# Designing a nanobody against a plant transposase, one mutation at a time

The target is a Ptta/En/Spm-type plant transposase from Rosoideae, and the sequence shown may be only one domain of it. Transposases are enzymes that move mobile DNA. The binder is a nanobody, a single antibody domain that usually grips its target through three loops, CDR1 to CDR3. Every structure and every binding outcome here is computed, not measured.

Target sequence: MDSEEENHATEDDLPSDEKKGRGPTLMSDIIHGRSKGARMEVTYNKKGQPIGLGGKRLATFIGVMARTTIPITYETWPAVKNSLKEMIWSMVQKSFIVDPRSKKDVLSSAGRKWKSFKSTLTTKYILKYKDRRSLLKKKPEEYEFITQPEWEAFVKSRLTPEFLEIHEDHSRRRALNEYDHRMSRKGYANLEEELVSRFLV

Starting nanobody: QVQLVESGGGLVQAGGTLKLSCAASGSRESIRYLAWYRQAPGKQRELVASILSMNDTYYADSVKGRFTISKDNAENTLYLRMNSLKPEDTAVYYCKARMYSDDKYEKYWGQGTQVTVSS

Predicted complex (target, then binder):
Amino acid sequence: MDSEEENHATEDDLPSDEKKGRGPTLMSDIIHGRSKGARMEVTYNKKGQPIGLGGKRLATFIGVMARTTIPITYETWPAVKNSLKEMIWSMVQKSFIVDPRSKKDVLSSAGRKWKSFKSTLTTKYILKYKDRRSLLKKKPEEYEFITQPEWEAFVKSRLTPEFLEIHEDHSRRRALNEYDHRMSRKGYANLEEELVSRFLV
Amino acid sequence: QVQLVESGGGLVQAGGTLKLSCAASGSRESIRYLAWYRQAPGKQRELVASILSMNDTYYADSVKGRFTISKDNAENTLYLRMNSLKPEDTAVYYCKARMYSDDKYEKYWGQGTQVTVSS
Repeated sequence: MDSEEENHATEDDLPSDEKKGRGPTLMSDIIHGRSKGARMEVTYNKKGQPIGLGGKRLATFIGVMARTTIPITYETWPAVKNSLKEMIWSMVQKSFIVDPRSKKDVLSSAGRKWKSFKSTLTTKYILKYKDRRSLLKKKPEEYEFITQPEWEAFVKSRLTPEFLEIHEDHSRRRALNEYDHRMSRKGYANLEEELVSRFLV
Repeated sequence: QVQLVESGGGLVQAGGTLKLSCAASGSRESIRYLAWYRQAPGKQRELVASILSMNDTYYADSVKGRFTISKDNAENTLYLRMNSLKPEDTAVYYCKARMYSDDKYEKYWGQGTQVTVSS
């Protein structure tokens, strides 16, 4: 560790083989970029919506940051501490070159993705196993960032009579609307993605 | 492209100390979970300790108070300092990371380092 000379690009920086831009300078640029979190540029359409590869990667990144930063035990997005929302914004800025005016849209996207994640946990990992309560004690292995106390509190909140009644009503309404929505998306899937996520309500 | 390499394992007498290292190469831009797991012969791999993205730490009950997990962001390295080692700690120790790298949020495992505690 102390012997590795981490800033000492001795073997990795040696220009033993290149006149084509490989060598100490190239290695230093790569390490420096990685160290500073080389940022992907985001392009926007005329409506101010992220597009292209940068837009798609931003959307995925926001989802990961939201679910790994915001405890699932918060009841609603407005209740989430502002410091956590600022942290998501800060992480976006560290990994992407984004228009500062897009902060509200980024955090709105984070909220939607966080809520969608909680819904997924509820349907796929809790309600599916409500009759086998012993299987609910251990948190899902895939989501290591969820603490065991957090998981236990979340499961308890999703198995209250109040929640179960609301969930059954919500599921009934979704089933009635999902057919119409899928017909629309099926016919215009590419167009809907082009018209942008924030246009989708 | 991301690689995790463990080191620091070996043979130690009961009561001894070891410090495991896990060096990450490739990218560290969005590490969201770092952990040490171990697997003794004939047993399932188990979580030993973890560091979450908000620097919260977790320790299995069997190691709490004896082991310390830490990280060095400048060296891109995860550590496990193991004090007061017992024969029951004998296992292959694995480093695990969850991170966003190269347009993917993936999990990565090291190949493991053997820790053997003699009585």

Residues are numbered sequentially along each chain, not by an antibody scheme.

In the starting model, the nanobody sits across target helices and a nearby acidic loop. Its CDR3 does much of the work: Y100 and Y105 lie against the target's helical residues T60, F61, V64 and T68, D103 pairs with the target's R57, and K96 and R98 reach the target's E144. From CDR1, R32 contacts M65, T68, T69 and M91, while Y33 rests on E144. CDR2 adds L52 against F145 and M54 against M87.

## 1. Y33->F

This mutation in CDR1 removes only a hydroxyl group. In the parent sequence, Y33 packs against the target's E144.

The variant is a poorer predicted binder, and the model no longer places F33 with confidence. Phenylalanine keeps the ring but loses the polar group, which may matter beside an acidic residue, although the parent model shows no hydrogen bond there.

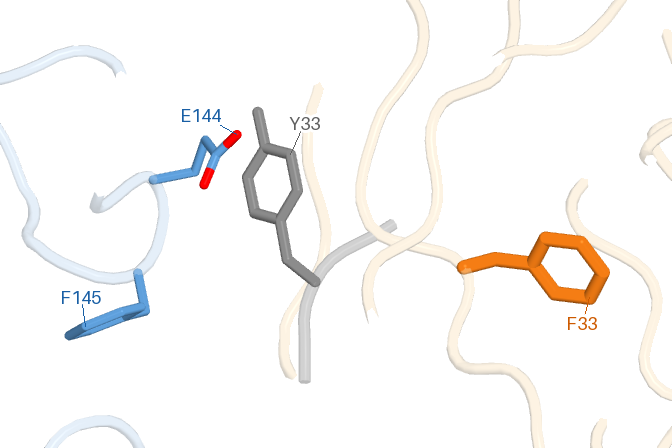
Close-up of Y33->F on the parent pose, with the old side chain gray, the new one orange, and target residues E144 and F145 blue. Here and below, any dashes link polar atoms that lie close in one sampled model; the text counts only contacts that most of the models share.

## 2. R32->V + S53->V

R32, in CDR1, packs on the target's M65, T68 and M91 and hydrogen-bonds to T68 and T69. S53, in CDR2, makes only marginal contact with T68. Both become valine.

The parent sequence remains the better predicted binder, and neither valine is placed reliably. Two polar side chains disappear together, and with them R32's hydrogen bonds, a plausible cost that can't be assigned to one mutation.

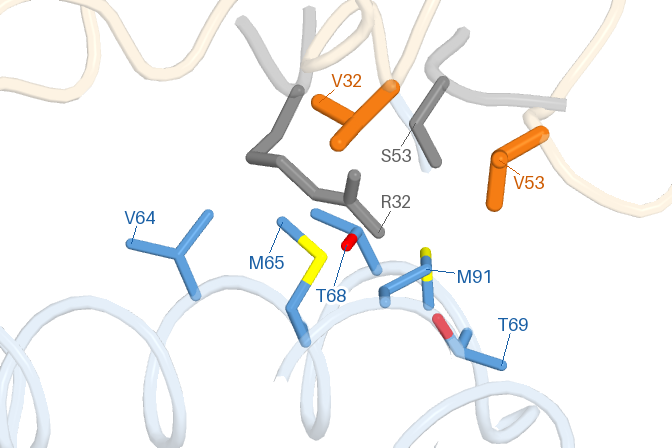
Close-up of R32->V + S53->V, with target residues V64, M65, T68, T69 and M91.

## 3. L52->I

L52 in CDR2 packs on F145, in the target's acidic loop. Isoleucine is just as greasy and the same size, but it branches closer to the backbone.

Even this small change gives a poorer predicted binder, with no dependable position for I52. Since hydrophobicity is nearly unchanged, side-chain shape is the likelier reason.

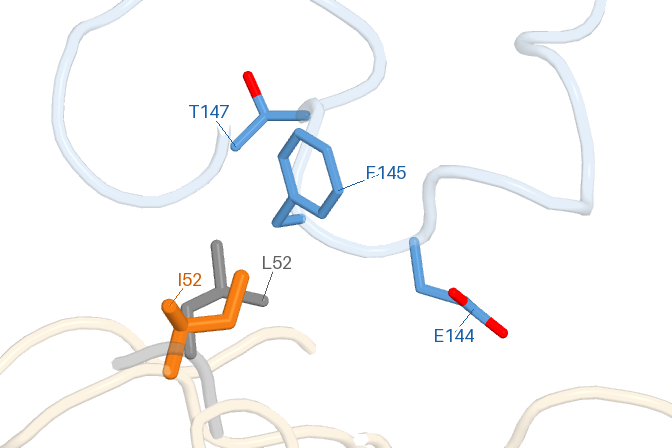
Close-up of L52->I on the parent pose, with target residues E144, F145 and T147.

## 4. S30->L + R98->Y

S30 in CDR1 has no steady contact with the target. R98 in CDR3 is far busier: it forms a salt bridge with E144, packs on it, and hydrogen-bonds to the backbone of E142.

The pair is predicted to bind less well than the parent sequence, and the interface is not confidently modelled. Tyrosine can't supply the positive charge that R98 offers E144, which may explain the loss, though L30 is not cleared of blame.

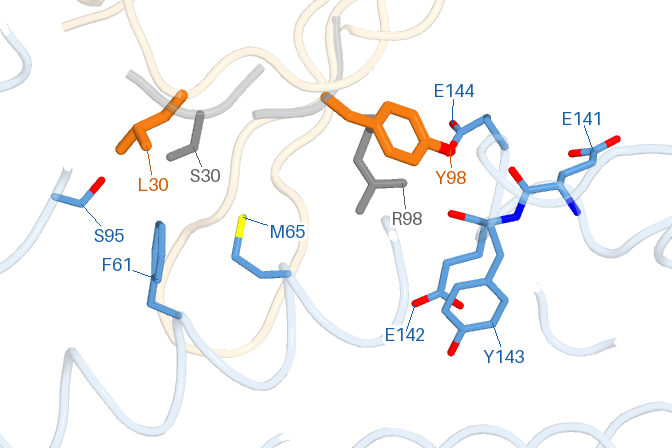
Close-up of S30->L + R98->Y on the parent pose, with target residues F61, M65, E142, Y143 and E144.

## 5. Y33->A + R98->E

Both mutations fall on residues that touch the target's E144: Y33 by packing, R98 through its salt bridge and packing. Alanine removes the ring, and glutamate reverses the charge.

This variant, too, is a poorer predicted binder without a trustworthy pose. Placing a negative charge near E142 and E144 should cause repulsion, although the lost ring may contribute.

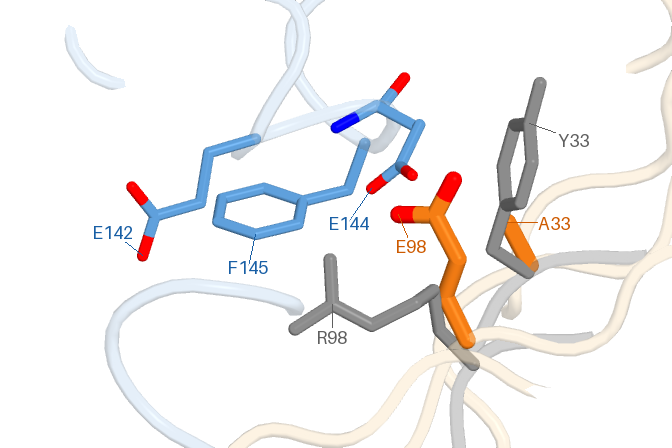
Close-up of Y33->A + R98->E on the parent pose, with target residues E142, E144 and F145.

## 6. D103->Q + Y105->V

These CDR3 residues face the target's helix. D103 packs on R57 and forms a salt bridge with it, while Y105 packs on V64 and T68.

Predicted binding is worse, and the model can't settle either new side chain. Glutamine gives up the charge and valine much of the packing surface; the pair doesn't show which matters more.

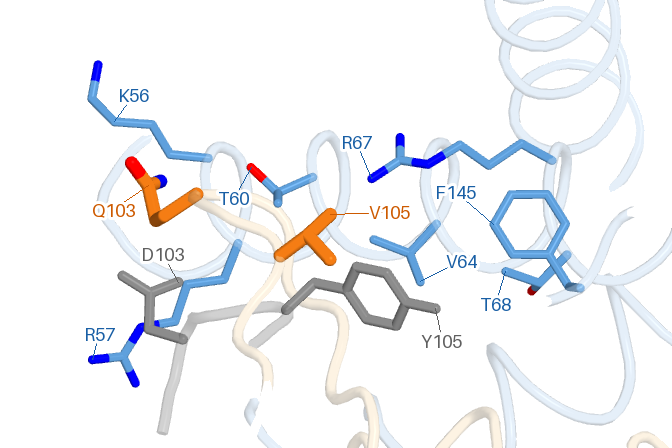
Close-up of D103->Q + Y105->V on the parent pose, with target residues R57, T60, V64, T68 and F145.

## 7. R98->K + Y100->L

R98 holds E144 and the backbone of E142. Y100, also in CDR3, packs on T60 and F61 and hydrogen-bonds to the backbone of R57. Lysine keeps the positive charge; leucine keeps only the greasiness.

The parent sequence again comes out ahead, with the variant's interface left uncertain. Leucine has neither an aromatic ring nor a hydroxyl, so it can't replace Y100's hydrogen bond, one possible reason.

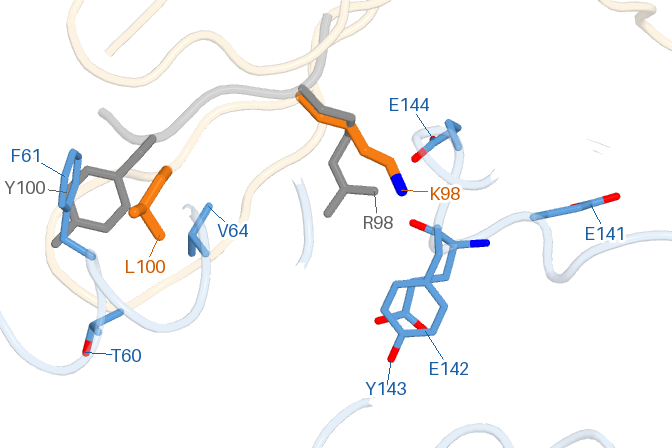
Close-up of R98->K + Y100->L on the parent pose, with target residues T60, F61, V64, E142 and E144.

## 8. S30->L + D56->R

S30 in CDR1 and D56 in CDR2 both lack steady target contacts. One mutation adds a greasy side chain; the other swaps a negative charge for a positive one.

This variant is a far better predicted binder, and both mutations carry forward into the new parent sequence. The pose shifts, L30 packs on the target's I31 and F61, and R56 forms a salt bridge with E150. Both new contacts suit their surroundings, one greasy and one acidic, but the gain can't be divided between them.

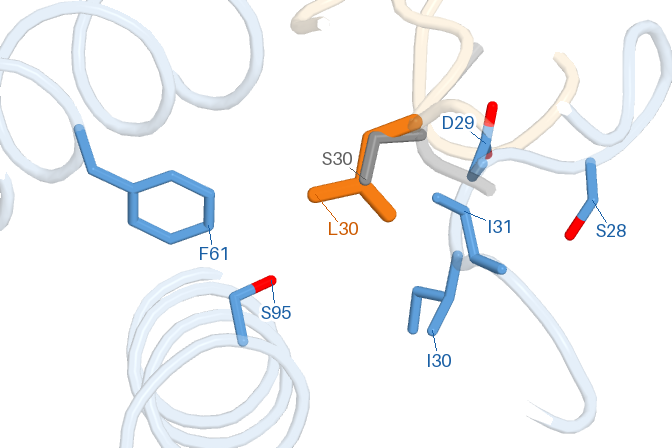
Close-up of S30->L from this variant, with the old binder on the new pose and target residues S28, I30, I31 and F61.

## 9. Y33->V + D102->T

Y33 still packs on the target's E144, while D102 in CDR3 has no steady contact.

The result is a far poorer predicted binder, so the parent sequence stands. The pose moves: V33 packs on F145 instead, T102 makes only glancing contacts, and the packing of L30 on I31 and R32 on M91 disappears. Valine's lack of a ring or polar group may help explain the shift.

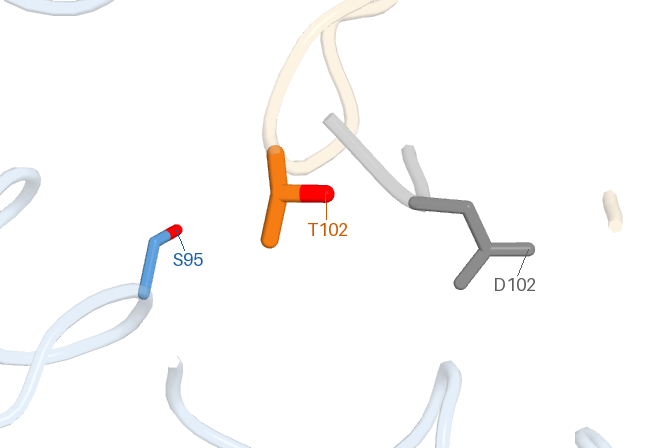
Close-up of D102->T, with the old binder on the new pose and target residue S95.

## 10. S27->W + Y33->N

S27, in CDR1, makes no steady contact and becomes a bulky tryptophan. Y33, against E144, becomes a small polar asparagine.

Predicted binding falls sharply, and neither residue gets a reliable position. Asparagine is polar but has no ring to pack with; the large tryptophan could equally be the problem.

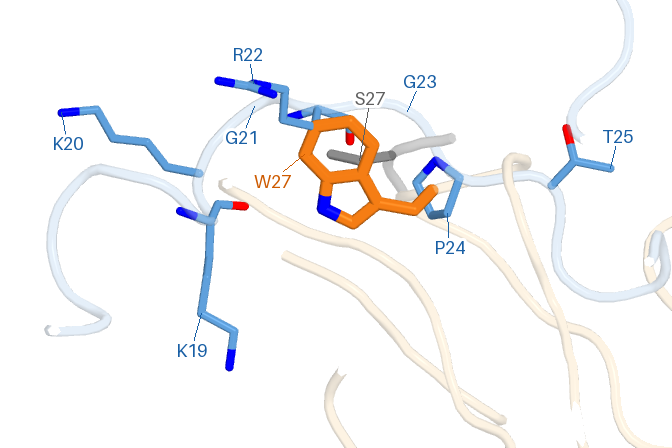
Close-up of S27->W on the parent pose, with target residues K19, K20, R22, P24 and T25.

## 11. D103->N

D103 packs on the target's R57 and forms a salt bridge with it. Asparagine is almost the same size but carries no charge.

The variant is a better predicted binder, and N103 joins the parent sequence. It still packs on R57, the salt bridge is gone, and after a shift in pose L30 also packs on M65. The gain despite a lost charge pair is not explained by the contact at 103 itself; L30's added greasy contact may help.

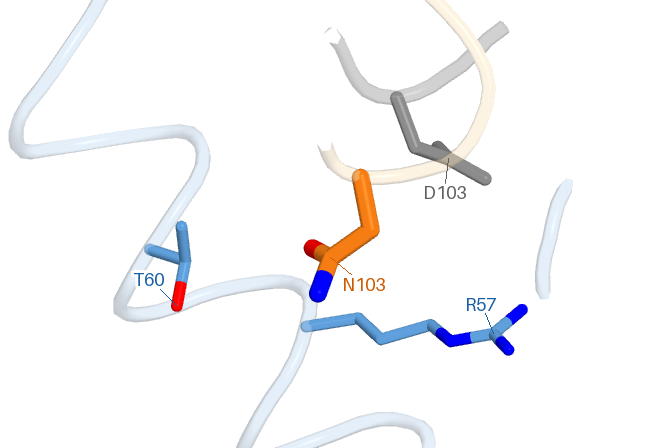
Close-up of D103->N, with target residues R57 and T60.

## 12. R56->M + Y59->L

R56, in CDR2, forms the salt bridge with the target's E150. Y59, nearby, has no steady contact.

This variant is a far poorer predicted binder, with no confident placement for either new residue. Methionine can't pair with an acid, so losing the salt bridge is a reasonable suspect, though Y59->L came along with it.

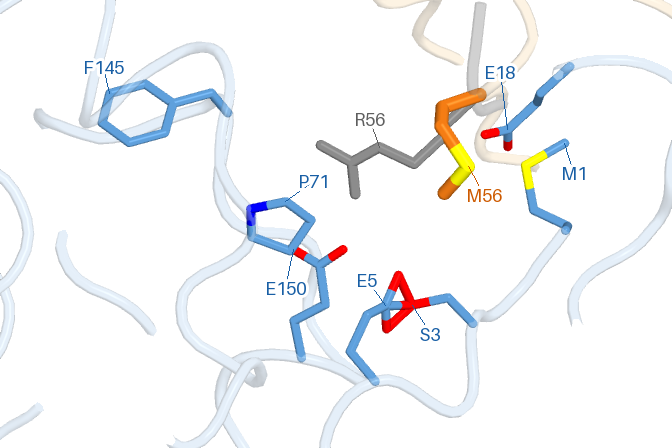
Close-up of R56->M on the parent pose, with target residues P71, F145 and E150.

## 13. R32->V + Y105->L

R32 packs on M65, T68 and M91 and hydrogen-bonds to T68 and T69. Y105 packs on V64, T68 and F145. Both become smaller, greasy residues.

The variant is predicted to bind better, and both mutations enter the parent sequence. Yet the contacts thin out: V32 packs on T68 alone, L105 on V64 alone, and Y100 leaves M65. The contact list therefore doesn't explain the gain, although aliphatic side chains do suit the greasy surface around V64.

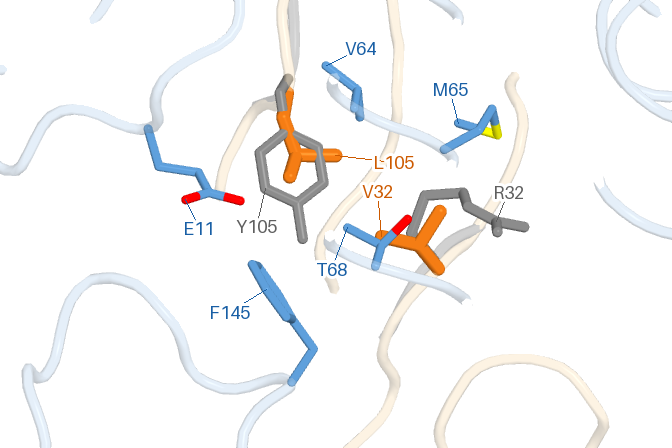
Close-up of R32->V + Y105->L, with the old binder on the new pose and target residues V64, M65, T68 and F145.

## 14. Y100->K + Y108->F

Y100 now packs on F61 and V64. Y108, also in CDR3, has no steady target contact.

Predicted binding drops a long way, and the pose becomes unreliable. A charged lysine is a poor match for F61 and V64, the likeliest reason, though Y108->F is not ruled out.

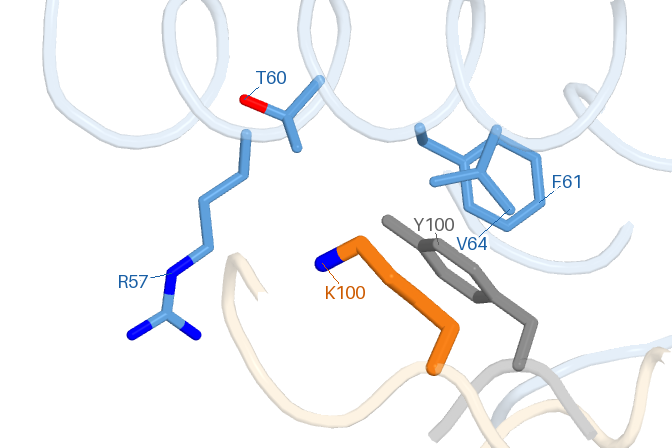
Close-up of Y100->K, with target residues R57, T60, F61 and V64.

## 15. G26->E + E29->Y

Both residues lie in CDR1. G26 touches nothing steadily, and E29 only grazes the target's T25 and S28.

The variant is about level with the parent sequence, which is kept. The pose shifts, but neither new residue gains a steady contact, consistent with a site at the edge of the interface.

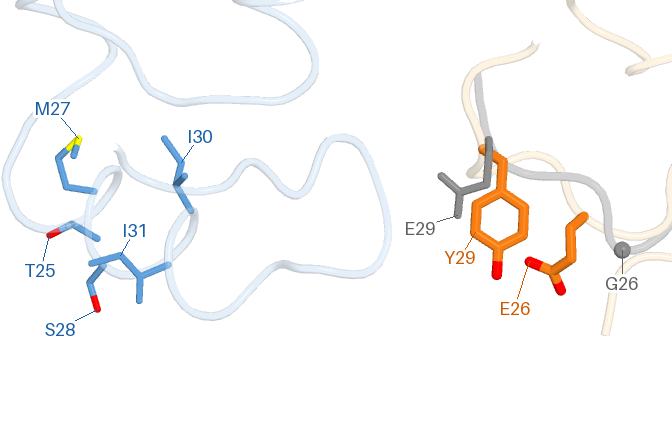
Close-up of G26->E + E29->Y, with target residues T25, M27, S28, I30 and I31.

## 16. Y58->D + Y100->F

Y58, in CDR2, packs on the target's T147 and P149. Y100 packs on F61 and V64.

The pair is a poorer predicted binder, even though some contacts grow. D58 hydrogen-bonds to the backbone of Q148, R56 does the same at F145, and F100 adds T60. Against that, K96 and R98 stop packing on E144, and R98 loses its hydrogen bond to E142's backbone. That weaker hold on the acidic loop may outweigh the gains.

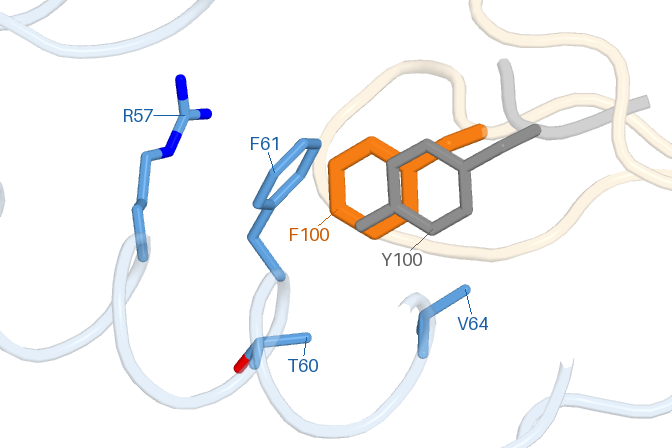
Close-up of Y100->F, with target residues R57, T60, F61 and V64.

## 17. G26->W + S53->L

G26 remains without a steady contact. S53, in CDR2, hydrogen-bonds to the backbone of the target's T68.

Predicted binding is essentially unchanged, so the parent sequence stays. W26 finds no steady partner, while L53 packs on T68 and T69. Greasy packing may simply replace what the hydrogen bond provided.

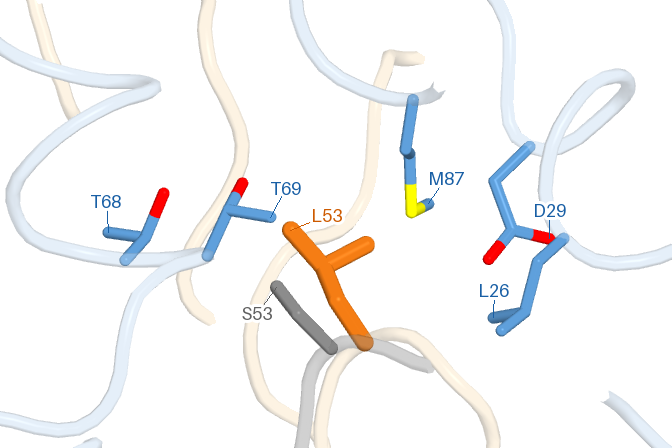
Close-up of S53->L, with the old binder on the new pose and target residues L26, T68, T69 and M87.

## 18. Y58->F + Y100->I

Y58 packs on T147 and P149, and Y100 on F61 and V64. One mutation removes a hydroxyl; the other replaces an aromatic ring with a branched aliphatic chain.

This is a far poorer predicted binder, although both new residues keep the listed contacts of the old ones. The contacts don't explain the drop; the lost hydroxyls and ring are the obvious chemical differences.

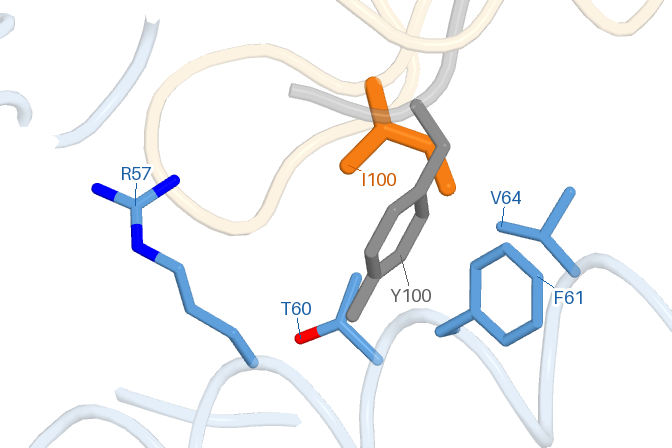
Close-up of Y100->I, with target residues R57, T60, F61 and V64.

## The final design

The best design overall is the parent sequence from variant 13. It carries S30->L, D56->R, D103->N, R32->V and Y105->L, and is a far better predicted binder than the start, with a confidently modelled interface.

Final nanobody: QVQLVESGGGLVQAGGTLKLSCAASGSRELIVYLAWYRQAPGKQRELVASILSMNRTYYADSVKGRFTISKDNAENTLYLRMNSLKPEDTAVYYCKARMYSDNKLEKYWGQGTQVTVSS

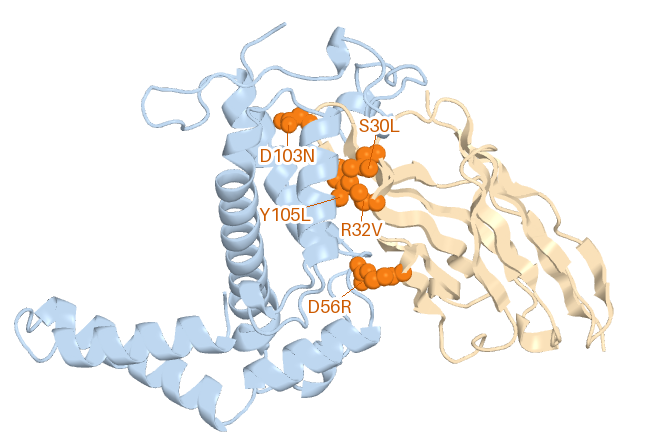
The whole final complex, with the target pale blue, the binder pale orange, and side chains that differ from the start shown as orange spheres.

## What this target wants from a binder

The predictions favor a nanobody that combines positive charge for the target's acidic residues with greasy and aromatic side chains for its helices.

At 98, arginine serves E142 and E144; tyrosine, glutamate and lysine all appeared in losing pairs, so keep it, with K96 alongside. At 56, arginine suits E150, and methionine looks like a poor substitute, though its test was also paired.

Keep tyrosine at 33: phenylalanine lost on its own, and alanine, valine and asparagine lost in combinations. Tyrosine at 100 deserves similar caution, since leucine, lysine, phenylalanine and isoleucine all came in losing pairs. Leucine at 52 beats isoleucine in a direct test.

Leucine at 30 can reach F61 and M65, but it helped only in one of its two pairings. Valine at 32 likewise lost beside V53 and won beside L105, so its value seems to depend on context. At 105, leucine fits near V64, while valine came in a losing pair. At 103, asparagine beats aspartate directly, so a salt bridge to R57 is not essential.

Positions 26 and 29 appear tolerant, and 53 accepts leucine at no clear cost. Above all, avoid negative charge facing E142 and E144, avoid burying a charge against F61 and V64, and don't judge a design by its number of contacts alone.